The target is PqqD, the bacterial peptide chaperone of pyrroloquinoline quinone biosynthesis.

Target sequence: MEISPVPNDGAAADPAATPRPTPPAVPPSGHPALSRHVRMRFDRTRERYVLLGPESVIVLNPTGADILGLCDGQRTVSDVAAELQGRYDRVVDDEVATFLARLVANRCVEIDDGP

Starting minibinder sequence: GPPFFREAFTVGRTRALLSDDEFDYYDRRMFPALEEIIEQDISEEEMAAELAAAMKRTISIILRRRSQ

Modelled complex:
């Protein structure tokens, strides 16, 4: 029996026919940085990083924490992906972009297009 | 492909609209309270409930100060 993932939210008959909200795309040339209103902290009791915001707490796996550690407002999204590609020896551009897009939607990350 | 994926978990959503200045004013007060909860040796569910309660209390204080 196939363990089916949840079909595209509210699946009717054709997954392609039932769109779900998507986060805004992040430009590869944008410069991501953690929002000034959000703090990243290591939760020693549960041994993971978390983002503490005014309306949410986001639990990060180690890879999410690595991505945000590189988001210094000077690296582009492409730079972050390239650095992680070297670290993990695989192409990760889409995963980084998707992760950052979700955090922008949650107001945890801001992206500056720069000059 | 395999998840190069972060895990996201939203604890509380009060939906109050805070200005940046209001958040900056409370940043020093909110952050320590949330951090104290995070450091407790409690279950994930208990932590989520405590964080949600702390966020709601702080937002309520901000809204009360607006009306005074």
């Amino acid at each position: 029996m196939e363990i089916s993932p949840v079909p595209n939210d509210g699946a009717a008959a054709d997954p392609a026919a039932t769109p779900r909200p998507t986060p805004p795309a992040v430009p590869p040339s944008g410069h991501p940085a953690l929002s000034r209103h959000v703090r990243m902290r290591f939760d020693r009791t549960r041994e993971r990083y978390v983002l503490l915001g005014p309306e949410s707490v986001i639990v990060l796996n180690p890879t999410g924490a690595d991505i945000l550690g590189l988001c210094d407002g000077q690296r582009t999204v492409s730079d972050v992906a390239a650095e992680l590609q070297g670290r993990y020896d695989r192409v990760v551009d889409d995963e980084v972009a998707t992760f950052l897009a979700r955090l922008v939607a949650n107001r945890c990350v801001e992206i500056d297009d720069g000059p | 492909g395999p998840p190069f994926f972060r895990e996201a978990f939203t604890v509380g959503r009060t939906r109050a609209l805070l200005s940046d200045d209001e958040f900056d004013y409370y940043d020093r007060r909110m952050f320590p309270a949330l951090e104290e909860i995070i450091e407790q040796d409690i279950s994930e569910e208990e932590m989520a409930a405590e964080l949600a309660a702390a966020m709601k209390r702080t937002i309520s204080i901000i809204l009360r100060r607006r009306s005074q």

All structures here are computed models of the binder with its target, and every outcome is a prediction rather than a measurement.

The first variant mutates the binder's aspartate 20 to glutamate, in the first helix, where Asp20 has no stable contact with the target. Predicted binding is about the same as for the starting design. The longer Glu20 only grazes target Arg36, probably too loosely for the opposite charges to add much.

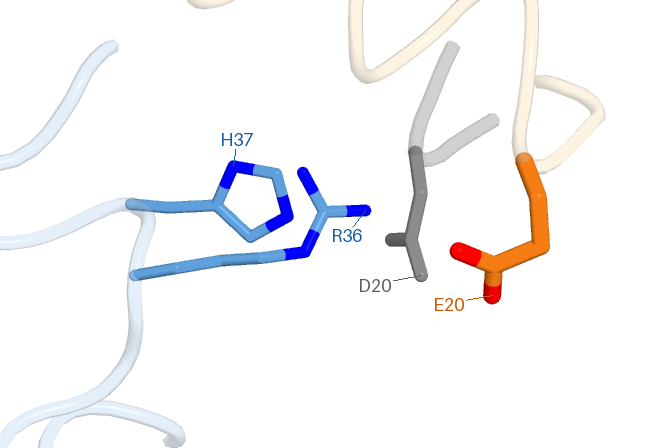
Aspartate 20 to glutamate near target Arg36 and His37, with the old side chain in gray, the new one in orange and target residues in blue. Here and below, any dashes link polar atoms that lie close in one sampled model; a bond that most other predictions lack is treated as absent in the text.

The next mutation, alanine 8 to methionine, is in the binder's strand, where Ala8 just brushes target Ile58 and Val59. This variant is predicted to bind much more tightly and becomes the best design so far, so Met8 is carried forward. Met8 lies against target Val57 and Val59, and its backbone hydrogen bonds to that of Val57. Elsewhere, binder Asp20 gains a salt bridge to target Arg36. The long, flexible side chain likely covers a nonpolar patch that alanine can hardly reach, which may also steady the pairing of the two strands.

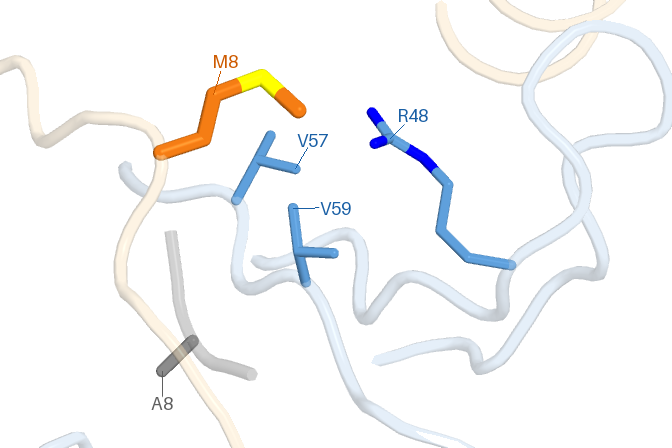
Alanine 8 to methionine beside target Arg48, Val57 and Val59, with the earlier binder superimposed on the new pose.

In the binder's second helix, glutamate 44 to aspartate shortens a side chain that forms a salt bridge with target Arg48. The mutation is computed to be unfavorable and is dropped. Asp44 still makes the bridge, and binder Leu51 gains contact with target Val57, but binder Met30 and Met55 come off target Pro54, and binder Phe31 comes off target His37. One possibility is that holding the bridge with a shorter side chain shifts the binder at the expense of packing elsewhere.

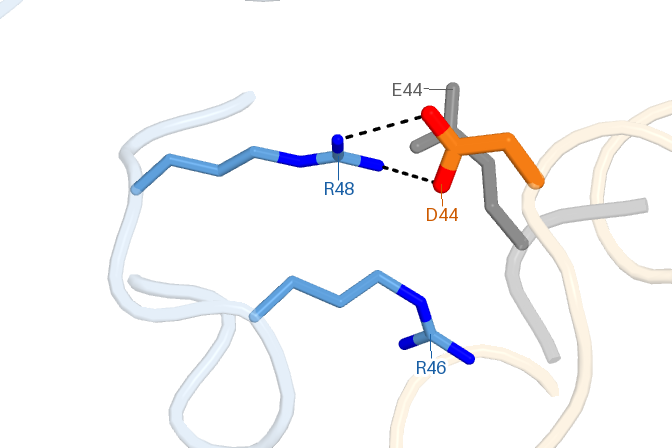
Glutamate 44 to aspartate, with target Arg46 and Arg48.

Glutamine 40 to valine alters a binder loop residue in marginal contact with target Thr45 and Arg46. The computed effect is neutral, and Gln40 stays. Val40 hydrogen bonds to Arg46 through its backbone, which requires no particular side chain. Binder Asp41 and Leu51 also gain contact with target Thr45 and Val57, respectively, without evident benefit.

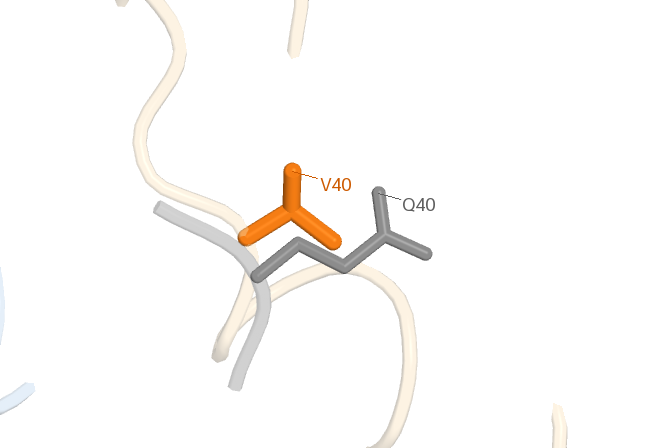
Glutamine 40 to valine, with no target residue near enough to show.

Another binder loop is the site of arginine 13 to lysine. Arg13 makes only glancing contact with target Glu55. The variant is predicted to bind about as well as the best design so far and is not adopted. Lys13 keeps both the positive charge and the faint contact, so the target probably sees little difference.

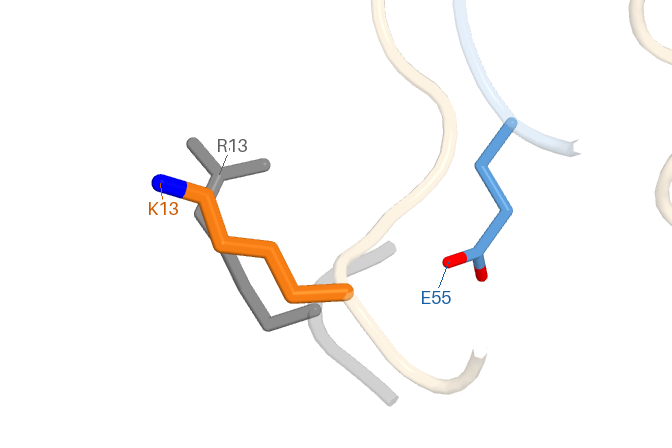
Arginine 13 to lysine, next to target Glu55.

Aspartate 24 to arginine reverses a charge in the binder's first helix, where Asp24 forms a salt bridge with target Arg36. Predicted binding hardly moves, and Asp24 is retained. Arg24 finds no lasting partner, and binder Phe23 loses its contact with target Pro54. The bridge seems to contribute little, as is common for ion pairs exposed to water.

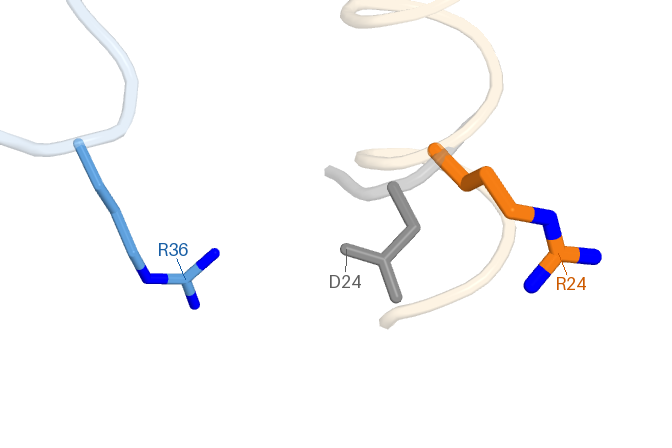
Aspartate 24 to arginine, with target Arg36.

With isoleucine 42 to glutamate, a charge enters a binder loop at a residue whose backbone hydrogen bonds to target Arg46. The mutation is computed to be neutral and is set aside. Glu42 makes the same backbone bond and no salt bridge to the arginine, suggesting that the main chain does the work here.

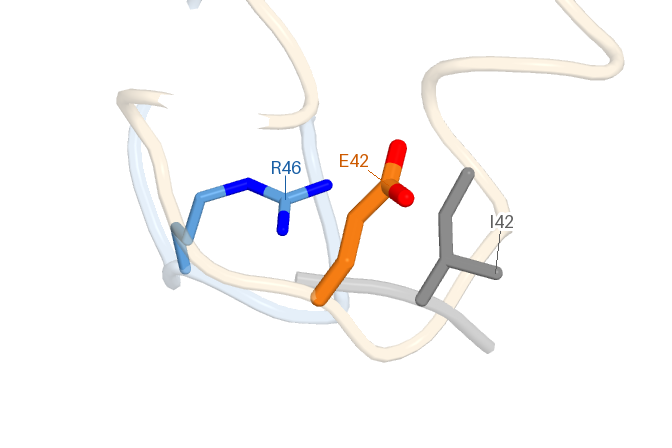
Isoleucine 42 to glutamate, beside target Arg46.

Back in the binder's first helix, glutamate 35 to tyrosine replaces a residue that forms salt bridges with target Arg39 and Arg41 and also rests against Arg41. The variant is predicted to bind neither more tightly nor more weakly, so Glu35 remains. Tyr35 packs against target Arg41 and Leu52, and binder Leu51 reaches target Val57. Meanwhile, binder Thr14, Asp20 and Met30 lose interactions with target Glu55, Arg36 and Pro54, respectively. The new packing may roughly pay for what is lost.

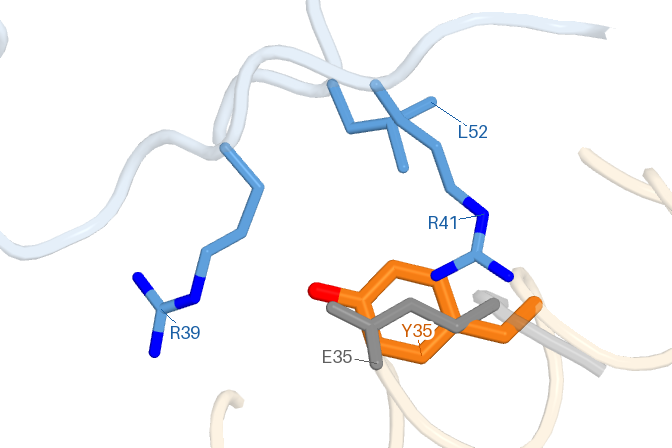
Glutamate 35 to tyrosine, among target Arg39, Arg41 and Leu52.

Arginine 6 to methionine removes a charge from the binder's strand. Arg6 packs against target Val59 and pairs with its backbone, while sitting close to the like charge of target Arg48. This variant is predicted to bind more weakly, and Arg6 is kept. Met6 preserves the backbone hydrogen bond but not the packing on Val59, and binder Phe23 loses contact with target Pro54. The arginine's contact with the valine is apparently worth more than any relief from charge repulsion.

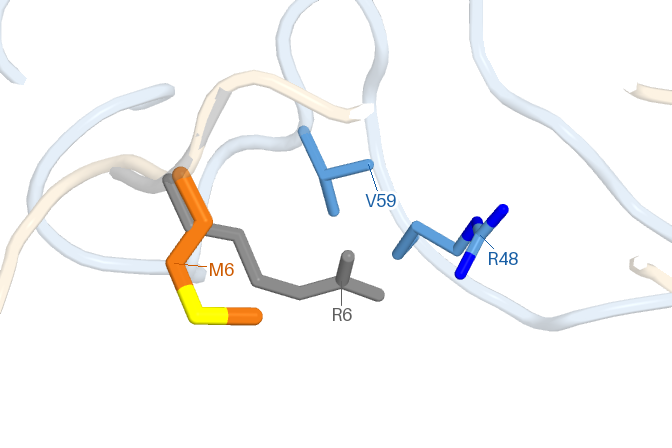
Arginine 6 to methionine, with target Arg48 and Val59.

Phenylalanine 31 to leucine changes a residue in the binder's first helix that lies against target His37, Arg39 and Leu52. The computed effect is unfavorable, so the phenylalanine stays. Of those three partners, Leu31 holds only Arg39. Binder Met30 and Glu35 also lose their packing on target Pro54 and Arg41, respectively, although binder Leu51 gains contact with target Val57. Leucine is probably too small to span the surface that the flat ring covers.

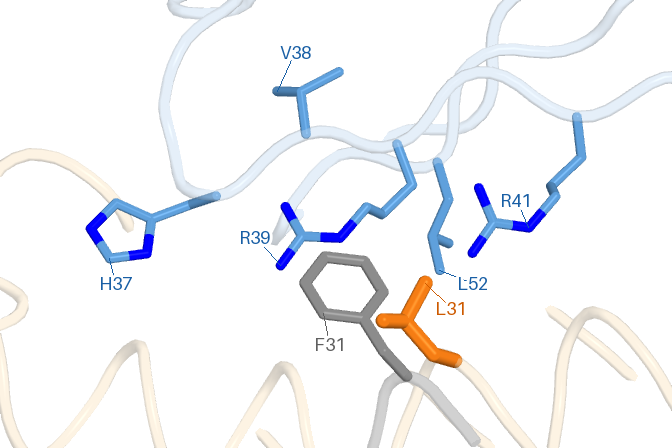
Phenylalanine 31 to leucine, facing target His37, Val38, Arg39, Arg41 and Leu52.

The mutation serine 43 to glutamate falls in the loop before the binder's second helix, where Ser43 skims target Arg46. Predicted binding is essentially unchanged, and the best design so far stands. Glu43 makes no consistent contact with the target, so placing an acid near an arginine does not by itself produce a salt bridge.

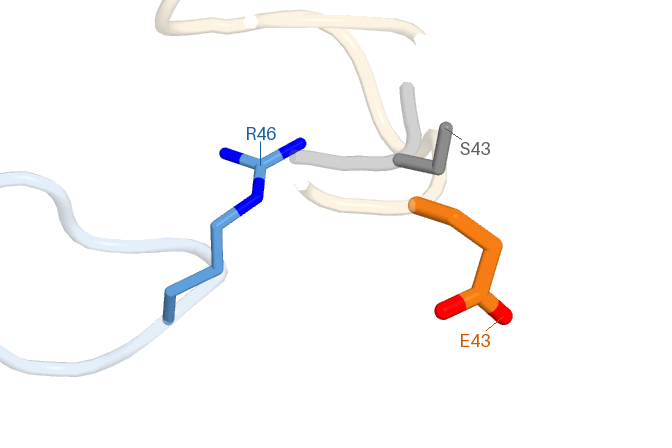
Serine 43 to glutamate, near target Arg46.

Near the binder's N terminus, phenylalanine 4 to tryptophan enlarges a loop residue that nestles against target Thr63, Gly64, Ile67, Glu95 and Phe99 and shares a backbone hydrogen bond with target Asn61. The exchange is computed to be neutral, leaving Phe4 in place. Trp4 keeps the hydrogen bond and most of the packing, trading Gly64 for Asn61. This site appears to accept either aromatic ring without rewarding the extra size.

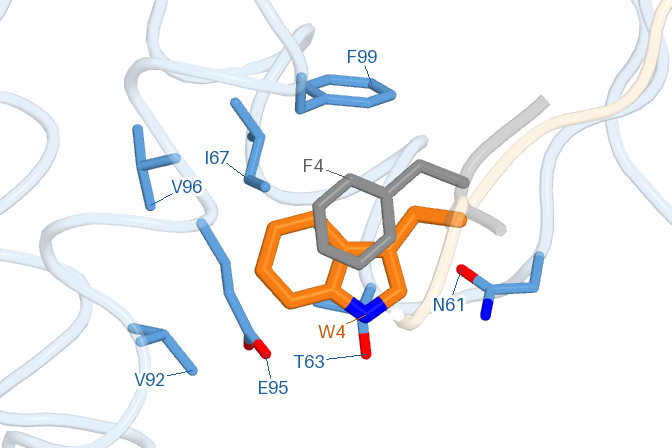
Phenylalanine 4 to tryptophan, with target residues including Asn61, Thr63, Ile67, Glu95 and Phe99.

Glycine 12 to serine adds a side chain to a binder loop position that lightly touches target Glu55. No real change in binding is predicted, and Gly12 is retained. Ser12 touches Glu55 just as lightly. Binder Thr10 gains packing on target Ser56, while it and binder Thr14 each lose a hydrogen bond to Glu55, so the loop may simply settle into a comparable arrangement.

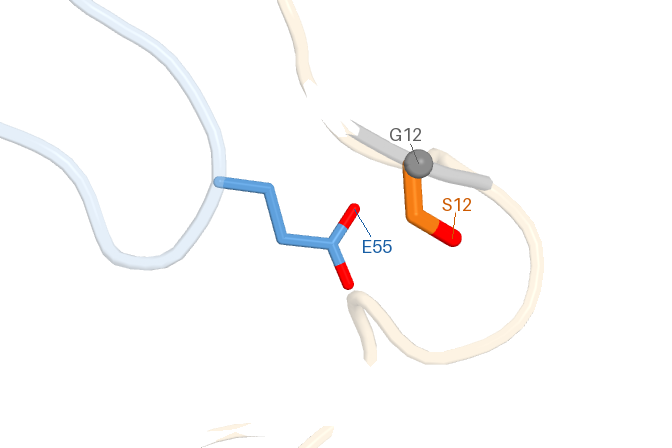
Glycine 12 to serine, beside target Glu55.

In the binder's strand, phenylalanine 9 to leucine replaces a residue that packs against target Val57 and pairs with its backbone. The mutation is computed to be favorable, and the variant carrying both Met8 and Leu9 becomes the best design so far. Leu9 keeps both interactions with Val57. Binder Leu51 now packs on that valine too, and binder Arg13 gains a backbone hydrogen bond to target Glu55. Binder Thr10 exchanges its hydrogen bond to the Glu55 backbone for packing on target Ser56. The contacts of position 9 itself do not explain the gain, though the smaller side chain may let its neighbors fit more closely.

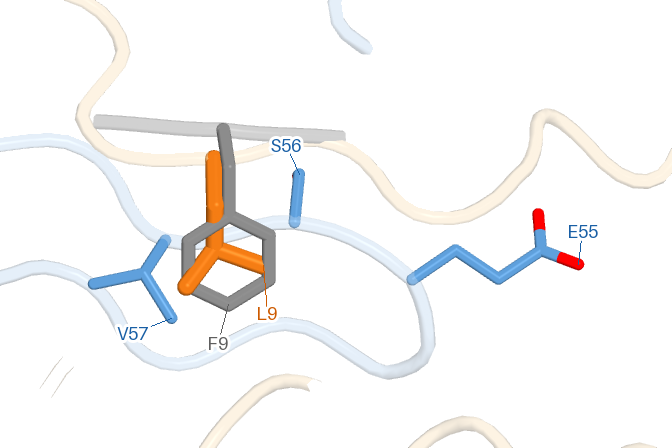
Phenylalanine 9 to leucine, along target Glu55, Ser56 and Val57.

Glutamate 7 to leucine, also in the binder's strand, changes a residue only loosely in touch with target Val57, Ile58 and Asn106. Predicted binding stays level, and the mutation is not carried forward. Leu7 merely brushes target Ser56, Val57 and Ile58. Binder Thr10 returns from Ser56 to the backbone of target Glu55, while binder Arg13 and Thr14 lose hydrogen bonds to Glu55. A nonpolar side chain probably offers little where it does not pack firmly.

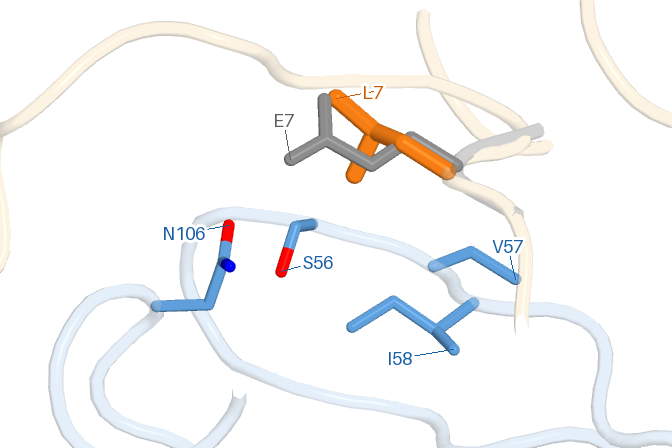
Glutamate 7 to leucine, with target Ser56, Val57, Ile58 and Asn106.

Leucine 51 to alanine trims a side chain in the binder's second helix that rests on target Val57. The variant is predicted to bind about as tightly as the best design so far, which keeps Leu51. Ala51 has no stable contact with the target, and binder Leu9 loses its packing on Val57. Binder Arg13 and Thr14 lose hydrogen bonds to target Glu55, and binder Arg15 comes near the like charge of target Arg107. The contacts do not explain why this is tolerated, but the result cautions against crediting Leu51 for the benefit of Leu9.

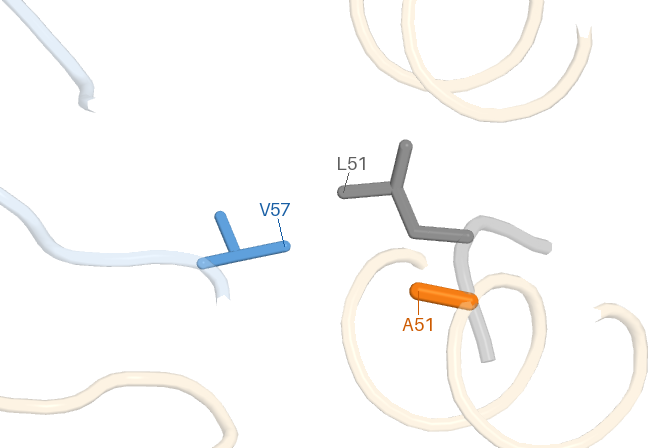
Leucine 51 to alanine, opposite target Val57.

The best design overall combines alanine 8 to methionine with phenylalanine 9 to leucine. It is predicted to bind much more tightly than the starting design, and its interface is modeled with confidence.

Final sequence: GPPFFREMLTVGRTRALLSDDEFDYYDRRMFPALEEIIEQDISEEEMAAELAAAMKRTISIILRRRSQ

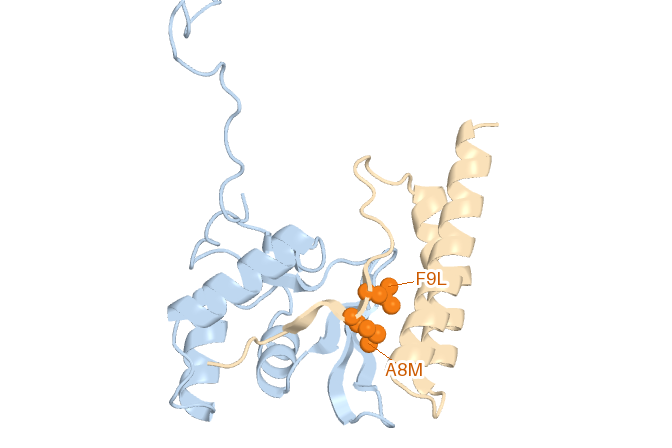
The whole final complex, with the target in pale blue, the binder in pale orange and the mutated side chains Met8 and Leu9 as orange spheres.

The predictions favor a binder whose strand pairs with the target backbone at Val57 and Val59 and covers those valines with side chains. On the binder, that means a long nonpolar residue such as methionine at position 8, the source of the largest gain, and leucine in preference to phenylalanine at 9. Position 6 does better with arginine than methionine, despite the nearby target Arg48. Just before the strand, either phenylalanine or tryptophan suits binder position 4 against target Ile67 and Phe99. Binder Phe5 packs on target Ile58, Leu60, Phe99, Arg102 and Leu103 in the model, though no variant tests it.

In the binder's helices, the predictions favor an aromatic ring at 31, spanning target His37, Arg39 and Leu52, and the full reach of glutamate at 44, facing target Arg48. The changes to avoid are shortening either of these side chains and giving up the packing of Arg6. The mutations tried at binder positions 7, 12, 13, 20, 24, 35, 40, 42, 43 and 51 leave predicted binding about the same, even when they add, remove or reverse a charge. Although the site is rich in arginines, the computed gains come from fitting nonpolar side chains along the target's strand, and extra acidic residues bring none.